Student: What is the target, and where does the binder sit?

Tutor: It is the nucleoid-associated protein DCX21_04910 from Eubacteriales, possibly just one domain. The site is a methionine-rich helical face, together with a second helix and loops near the C-terminus.

Student: The target sequence is MGKRGGYAGGMPGNMANIMKQAQKMQQKMEETNKSVDEMECSASSGGGAVTAVVNGKREFVSIKISPDAVDPDDVETLEDLVLAAVNEAMKKMEETRSEEMAKVTGGFGGFSGGGFPF

The starting design, a three-helix minibinder, is SPMIRKLFRVFKKIIDLFAETNPEFADFLRKQLKEVEKMDDEEEQEELLEQILKIMIEFKRQQ

The two are predicted to dock like this:
Amino acid sequence: MGKRGGYAGGMPGNMANIMKQAQKMQQKMEETNKSVDEMECSASSGGGAVTAVVNGKREFVSIKISPDAVDPDDVETLEDLVLAAVNEAMKKMEETRSEEMAKVTGGFGGFSGGGFPF
Amino acid sequence: SPMIRKLFRVFKKIIDLFAETNPEFADFLRKQLKEVEKMDDEEEQEELLEQILKIMIEFKRQQ
């Protein structure tokens, strides 16, 4: 006759509470990660001459060029404006991530947090 | 115990989700989780997993 020897009760403990909270967080993150993929950052160059938009997947979704920025005799200036706009938009997207990491690392005391790996 | 192994599996999944948008934070968490997984004392593991969970929750709240 098989008994479940060795474990008393089967009542939930602190580990079961941790599991419940972790699973809830996993589900919430699956939902929010879909909305992060849709997140957008934009940047402009030349006082609005070129505007670039990048999404959370790091894909550029649009580039808008003012007709006032278009000079057929000076294509190099337009190329420079496009590069500036796309690079700044990507930089903004990356900066949001760095800010969030710094907040959490500060809570651990960084690498020097008392030598405590946890 | 089978519960703590399940818990490590769930934590690894959460960390993979963080990696999609915050790869540096995910790498930090993986390092911490590996150290906890090596420990012999399940009560100590439980306490540290709870601390890691609180850090993940707080990081997410600030986004």
């Amino acid at each position: 006759m098989g008994k479940r020897g060795g474990y008393a009760g089967g009542m939930p403990g602190n580990m079961a509470n941790i599991m419940k909270q972790a699973q809830k967080m996993q589900q919430k993150m699956e939902e929010t990660n879909k909305s992060v993929d849709e997140m957008e950052c934009s940047a402009s160059s030349g006082g609005g001459a070129v505007t670039a938009v990048v999404n959370g997947k790091r894909e550029f979704v649009s580039i808008k060029i003012s007709p006032d920025a278009v000079d057929p005799d000076d294509v190099e200036t337009l190329e420079d404006l496009v590069l500036a706009a796309v690079n700044e938009a990507m930089k903004k997207m990356e900066e949001t991530r760095s800010e969030e990491m710094a907040k959490v690392t500060g809570g651990f005391g960084g690498f020097s947090g008392g030598g405590f790996p946890f | 115990s089978p519960m703590i192994r399940k818990l490590f599996r769930v934590f690894k999944k959460i960390i993979d989700l963080f990696a999609e948008t915050n790869p540096e934070f995910a790498d930090f968490l993986r390092k911490q989780l590996k150290e906890v997984e090596k420990m012999d004392d399940e009560e100590e593991q439980e306490e540290l997993l709870e601390q890691i969970l609180k850090i993940m929750i707080e990081f997410k709240r600030q986004q």

What kind of evidence do we have?

Tutor: Every structure and outcome here comes from computation, not experiment. Each step is compared with the reference, the best design so far.

Student: What does N22H do?

Tutor: Predicted affinity is about unchanged, so the starting design remains the reference. Binder Asn22, in a loop, only grazes target Arg97. Histidine hydrogen-bonds to target Thr105, but the pose shifts and binder Leu17 and Lys60 lose contacts, perhaps cancelling the gain.

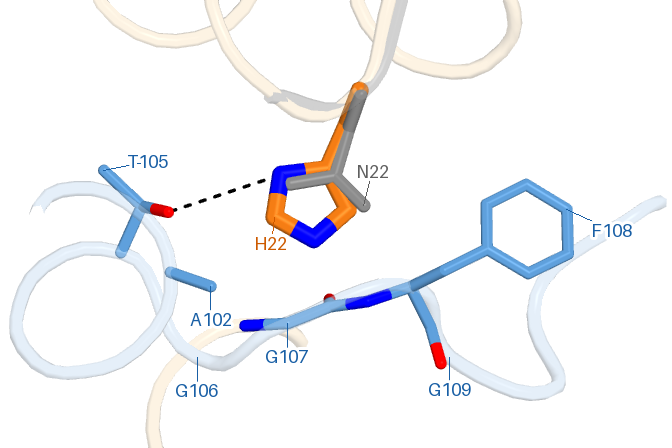
N22H near target Thr105 and Phe108, with the old binder laid onto the new pose, the old side chain gray, the new one orange and target residues blue. These views use one predicted model apiece and draw its polar contacts as dashes; a bond that most other predictions lack is treated as absent in the text.

Student: And K6W?

Tutor: It comes out far behind in the prediction. Binder Lys6, in helix 1, lies against target Met19. With tryptophan, no reliable binding arrangement emerges, so the contacts cannot tell us why.

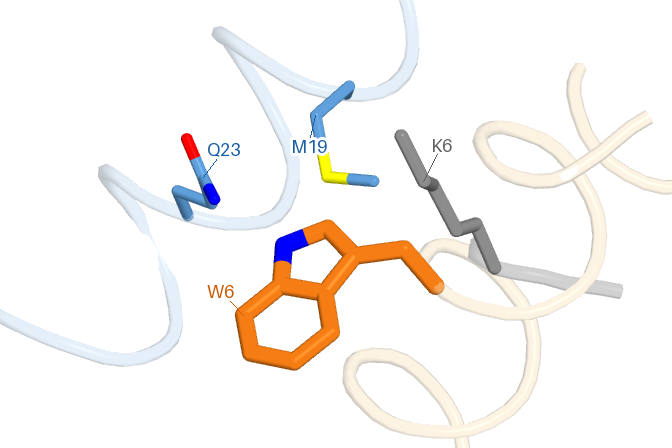
K6W with target Met19 and Gln23.

Student: What about L7E/L17I/F28L?

Tutor: Predicted affinity falls sharply, and the binder's placement becomes uncertain. In the reference, binder Leu7 meets target Ile18 and Met19, Leu17 meets Gln26, Met29 and Glu30, and Phe28 meets Phe108. Burying a charge at position 7 is a plausible cause, but the three substitutions cannot be separated.

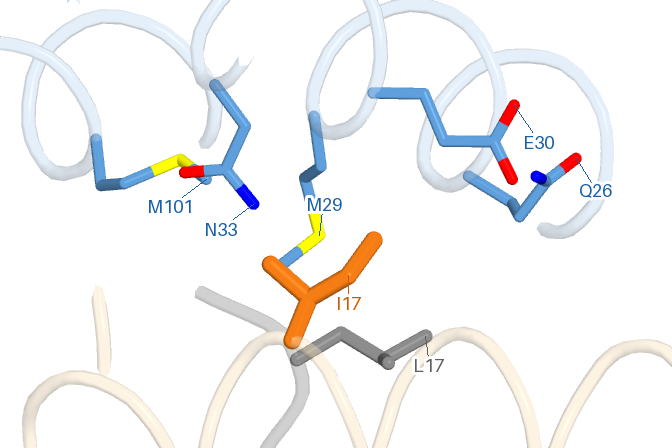
L17I with target Gln26, Met29, Glu30 and Asn33.

Student: How does K13A fare?

Tutor: It comes out level in the prediction and is not kept. Alanine gives up most of binder Lys13's contact with target Gln26, and the backbone hydrogen bond from binder Leu17 to target Asn33 disappears. Neither seems essential here.

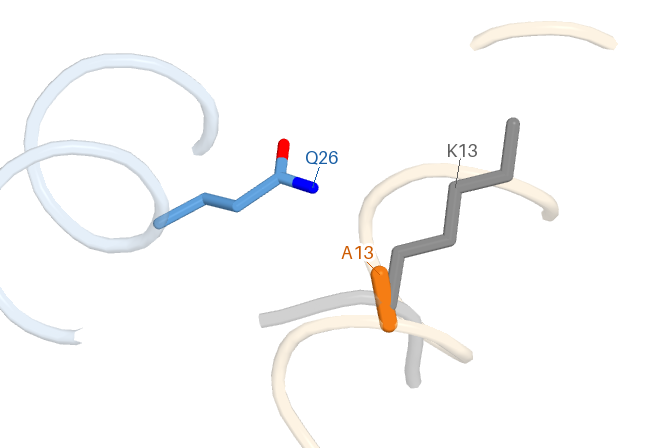
K13A with target Gln26.

Student: And L17A?

Tutor: Predicted affinity rises sharply, making this the new reference. Binder Leu17 touches target Gln26, Met29 and Glu30, while alanine keeps only Met29. The pose shifts: binder Val10 gains target Gln26 and Ile14 gains Met25 and Met29, although some contacts go, including hydrogen bonds to Asn33. The smaller side chain may let helix 1 settle more snugly.

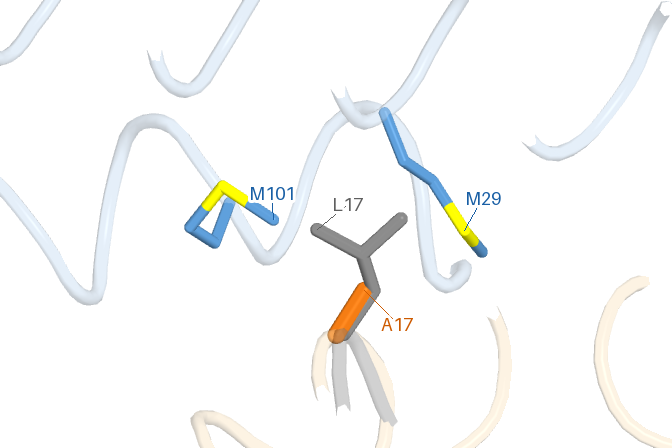
L17A with target Met29 and Met101, the old binder laid onto the new pose.

Student: What happens with K13G/E24Q/E46S?

Tutor: The combination is expected to hurt a great deal. Binder Glu46, in helix 3, hydrogen-bonds to target Asn14 and the Met15 backbone, whereas serine merely brushes Met15 and Ile18. Gly13 hardly reaches target Gln26, and Gln24 loses a faint contact with Phe111. Glycine can also destabilize a helix, so the blame is uncertain.

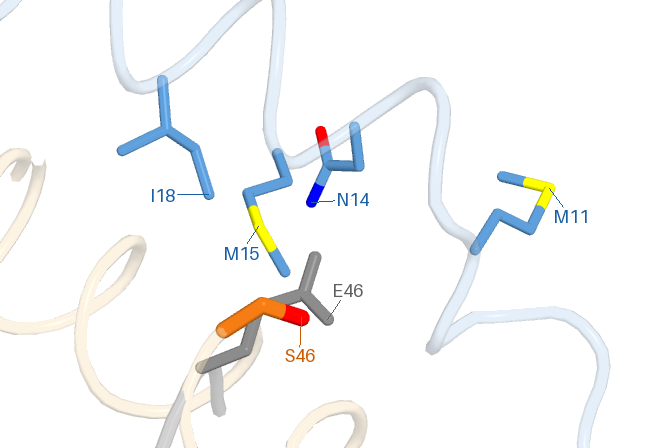
E46S with target Asn14, Met15 and Ile18.

Student: And E20D/E24P/E42L?

Tutor: This step lands far behind in the prediction, without a dependable pose. Binder Glu20 has a salt bridge to target Arg97 that the shorter aspartate might not reach, and proline could distort helix 2. Binder Glu42 has no consistent target partner in this reference. No single cause is isolated.

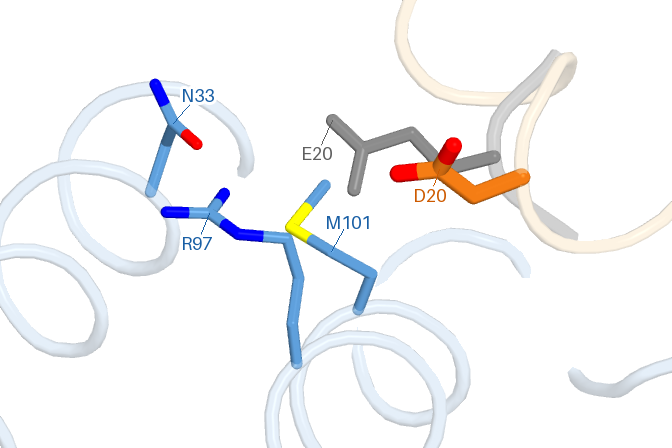
E20D with target Asn33, Arg97 and Met101, the variant laid onto the earlier design's pose.

Student: What does Q63L do?

Tutor: Predicted affinity drops steeply. The binder's terminal Gln63 hydrogen-bonds to the backbone of target Thr105 and Gly109. Leucine's side chain cannot do that and retains only a contact with Gly106. Exposed backbone here probably favors a polar partner.

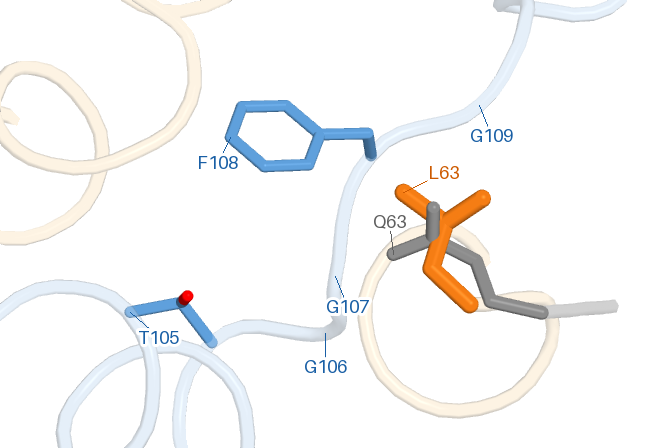
Q63L with target Thr105 through Gly109.

Student: How about K6L?

Tutor: It is expected to hurt badly, and the binder again has no trustworthy placement. Leucine might seem suited to target Met19, yet both hydrophobic replacements for binder Lys6 fare poorly. Lysine may fit because its chain can lie against methionine while its charge stays in water.

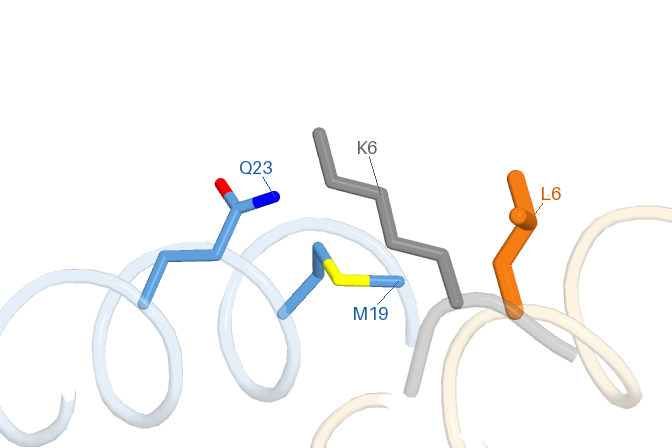
K6L with target Met19 and Gln23.

Student: And A17S/F18Y/T21Y?

Tutor: Predicted affinity falls a long way, with no settled pose. Binder Ala17 and Phe18 both touch target Met29, while Thr21 sits among Met101, Ala102 and Phe108 and hydrogen-bonds to Thr105. New hydroxyls and a bulky ring may be hard to fit into this largely nonpolar patch, though we cannot tell which matters.

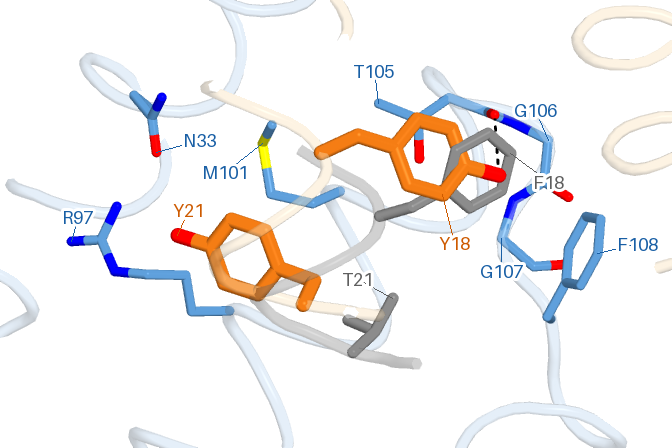
T21Y and F18Y with target Asn33, Arg97, Met101, Thr105 and Phe108.

Student: What about L53F?

Tutor: It comes out ahead in the prediction and becomes the reference. In helix 3, phenylalanine keeps binder Leu53's contacts with target Ile18, Gln21 and Ala22 and adds Met25, which binder Ile57 now reaches too. Aromatic rings pair well with methionine, which may outweigh the contacts lost around target Asn14, Met15 and Ile18.

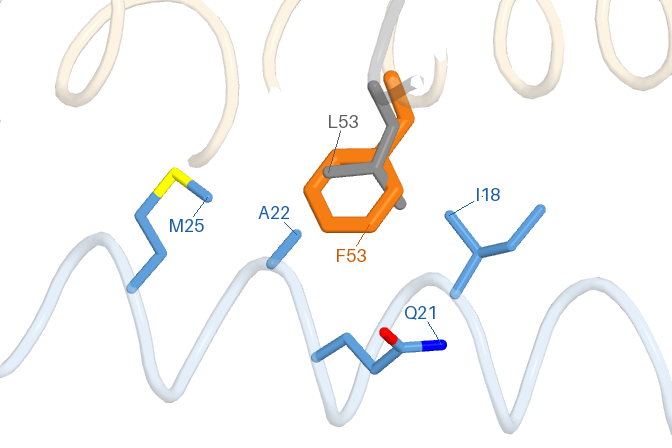
L53F with target Ile18, Gln21, Ala22 and Met25.

Student: And T21L/E46L/K60L?

Tutor: Together they are expected to help, and all three enter the reference. The pose shifts. Binder Leu21 gives up threonine's hydrogen bond to target Thr105 and rests against Arg97, Ser98 and Met101. Leu46 keeps the contact with target Met15. Leu60 trades lysine's hydrogen bond to the target Val104 backbone for a nonpolar cluster with Met29, Met101, Val104 and Thr105. Better hydrophobic burial is a likely reason, but the credit belongs to the set.

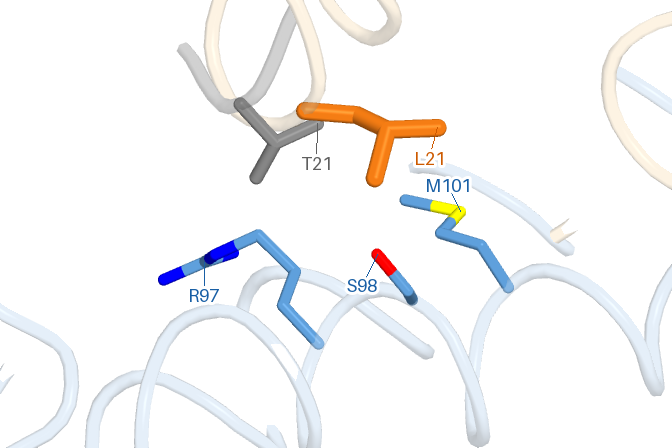
T21L with target Arg97, Ser98 and Met101, the old binder laid onto the new pose.

Student: What does E50K/I55V/E58R do?

Tutor: Predicted affinity holds about steady, so the reference stays. Binder Lys50 touches target Ile18, as glutamate does, and adds Phe118. Positions 55 and 58 make no lasting target contact before or after, which may explain the tolerance for such a change in charge.

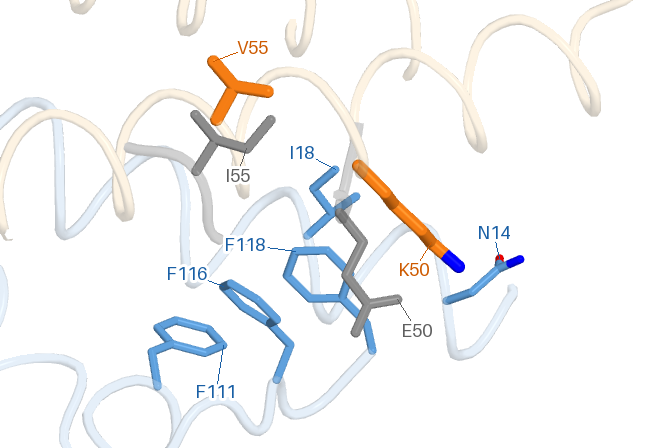
E50K and I55V with target Asn14, Ile18, Phe111, Phe116 and Phe118.

Student: And E20R/I52M/L60V?

Tutor: It comes out behind in the prediction. Binder Glu20 now has a salt bridge to target Arg58. Arginine swaps that for one with Asp37 but brings positive charge close to Arg97. Binder Val60 loses target Met29 and Val104, while position 52 stays off the interface. Repulsion and a looser fit could both contribute.

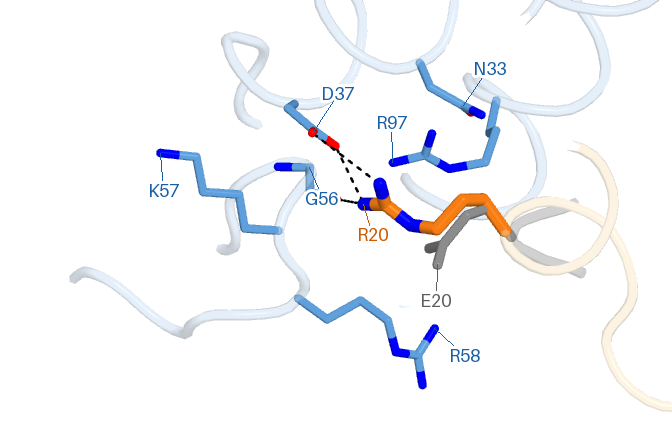
E20R with target Asn33, Asp37, Arg58 and Arg97.

Student: How does S1F/E43Y/I57V fare?

Tutor: Predicted affinity falls. Binder position 1 has no regular partner either way, Tyr43 gains target Met11 and a hydrogen bond to Arg4, and Val57 keeps isoleucine's contact with Phe108. These contacts do not explain the decline.

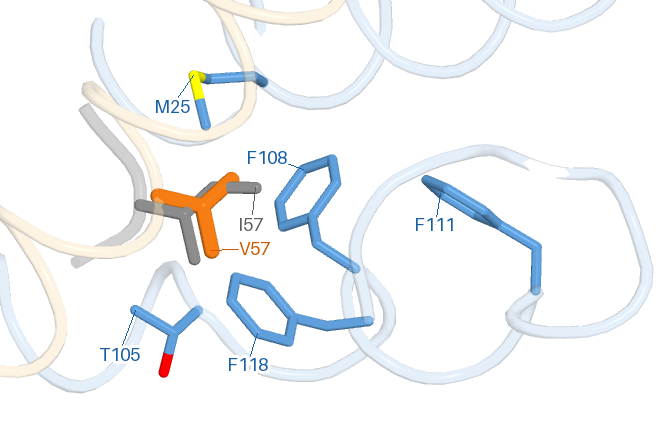
I57V with target Met25, Thr105, Phe108 and Phe111.

Student: What about I4M?

Tutor: It is expected to make little difference and is not kept. Methionine turns binder Ile4's glancing contact with target Met15 into a fuller one, but binder Glu42 loses its own contact there, possibly an even trade.

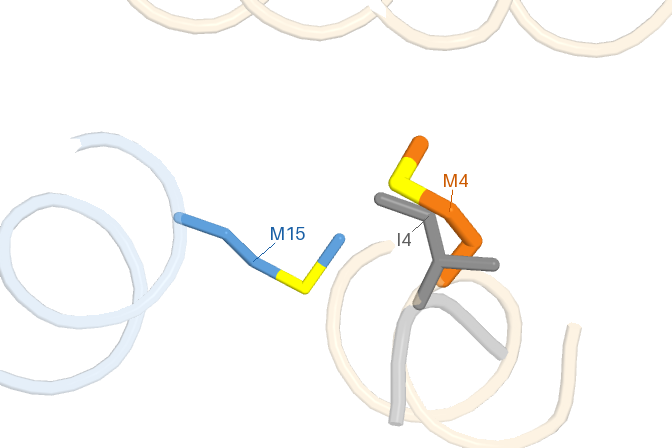
I4M with target Met15.

Student: And I55R?

Tutor: The prediction is roughly a tie, leaving the reference in place. Neither side chain at binder position 55 engages the target consistently. A new hydrogen bond from binder Glu50 to target Asn14 brings no evident benefit.

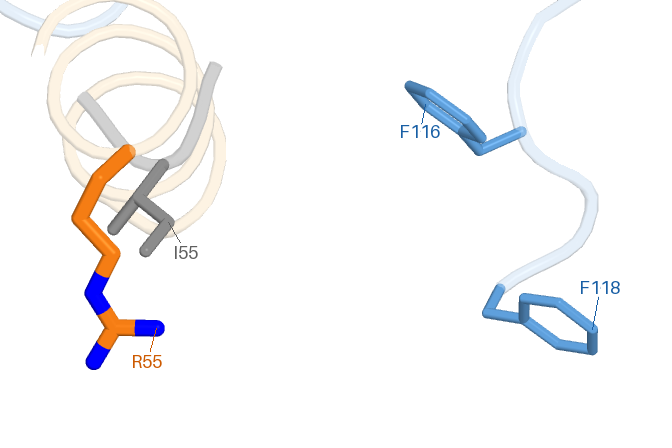
I55R with target Phe116 and Phe118.

Student: What does K13Y do?

Tutor: It finishes far behind in the prediction. Tyrosine still touches target Gln26, but binder Ala17 and Glu20 lose contacts with Asn33, and Glu20 loses its backbone hydrogen bond to Arg58. New contacts from helix 3 to target Phe116 and Phe118 apparently do not compensate. Since alanine is tolerated in the starting design, the ring's bulk may be the trouble.

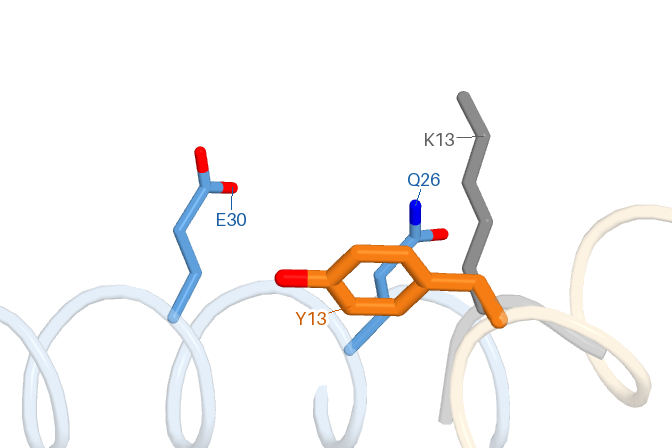
K13Y with target Gln26 and Glu30.

Student: Which design is best overall?

Tutor: The one carrying L17A/T21L/E46L/L53F/K60L, which comes out far ahead of the start in the prediction, with a confidently modelled interface. Its sequence is SPMIRKLFRVFKKIIDAFAELNPEFADFLRKQLKEVEKMDDEEEQLELLEQIFKIMIEFLRQQ

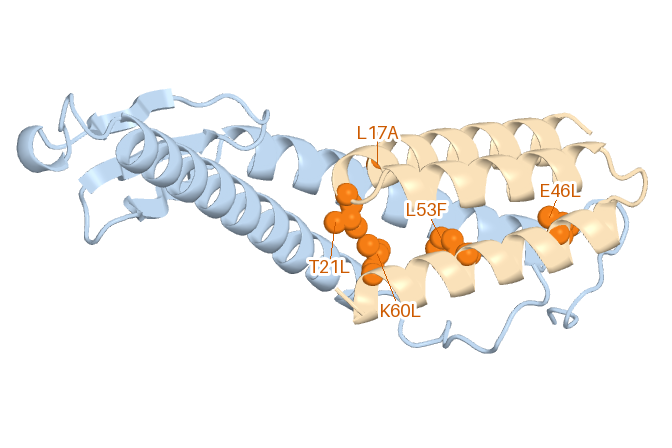
The whole final complex, with the target pale blue, the binder pale orange and side chains that differ from the start as orange spheres.

Student: So what does this target want from a binder?

Tutor: The predictions favor a fitted hydrophobic surface along the target helix from Met15 to Met29. Binder Leu7, Val10, Phe11, Ile14 and Phe18 supply much of it, with a small alanine at 17 and an aromatic ring at 53 reaching target Met25. Leucines at 21, 46 and 60 are favored as a set, covering target Met15, Met29, Met101 and Val104.

At the edges, the predictions favor lysine at binder position 6, polar glutamine at 63 and, less certainly, glutamate at 20 near target Arg58 and Arg97. They argue against tryptophan or leucine at 6, tyrosine at 13 and leucine at 17 or 63. Positions 4, 50, 55 and 58 appear tolerant, and extra contacts alone do not reliably raise predicted affinity.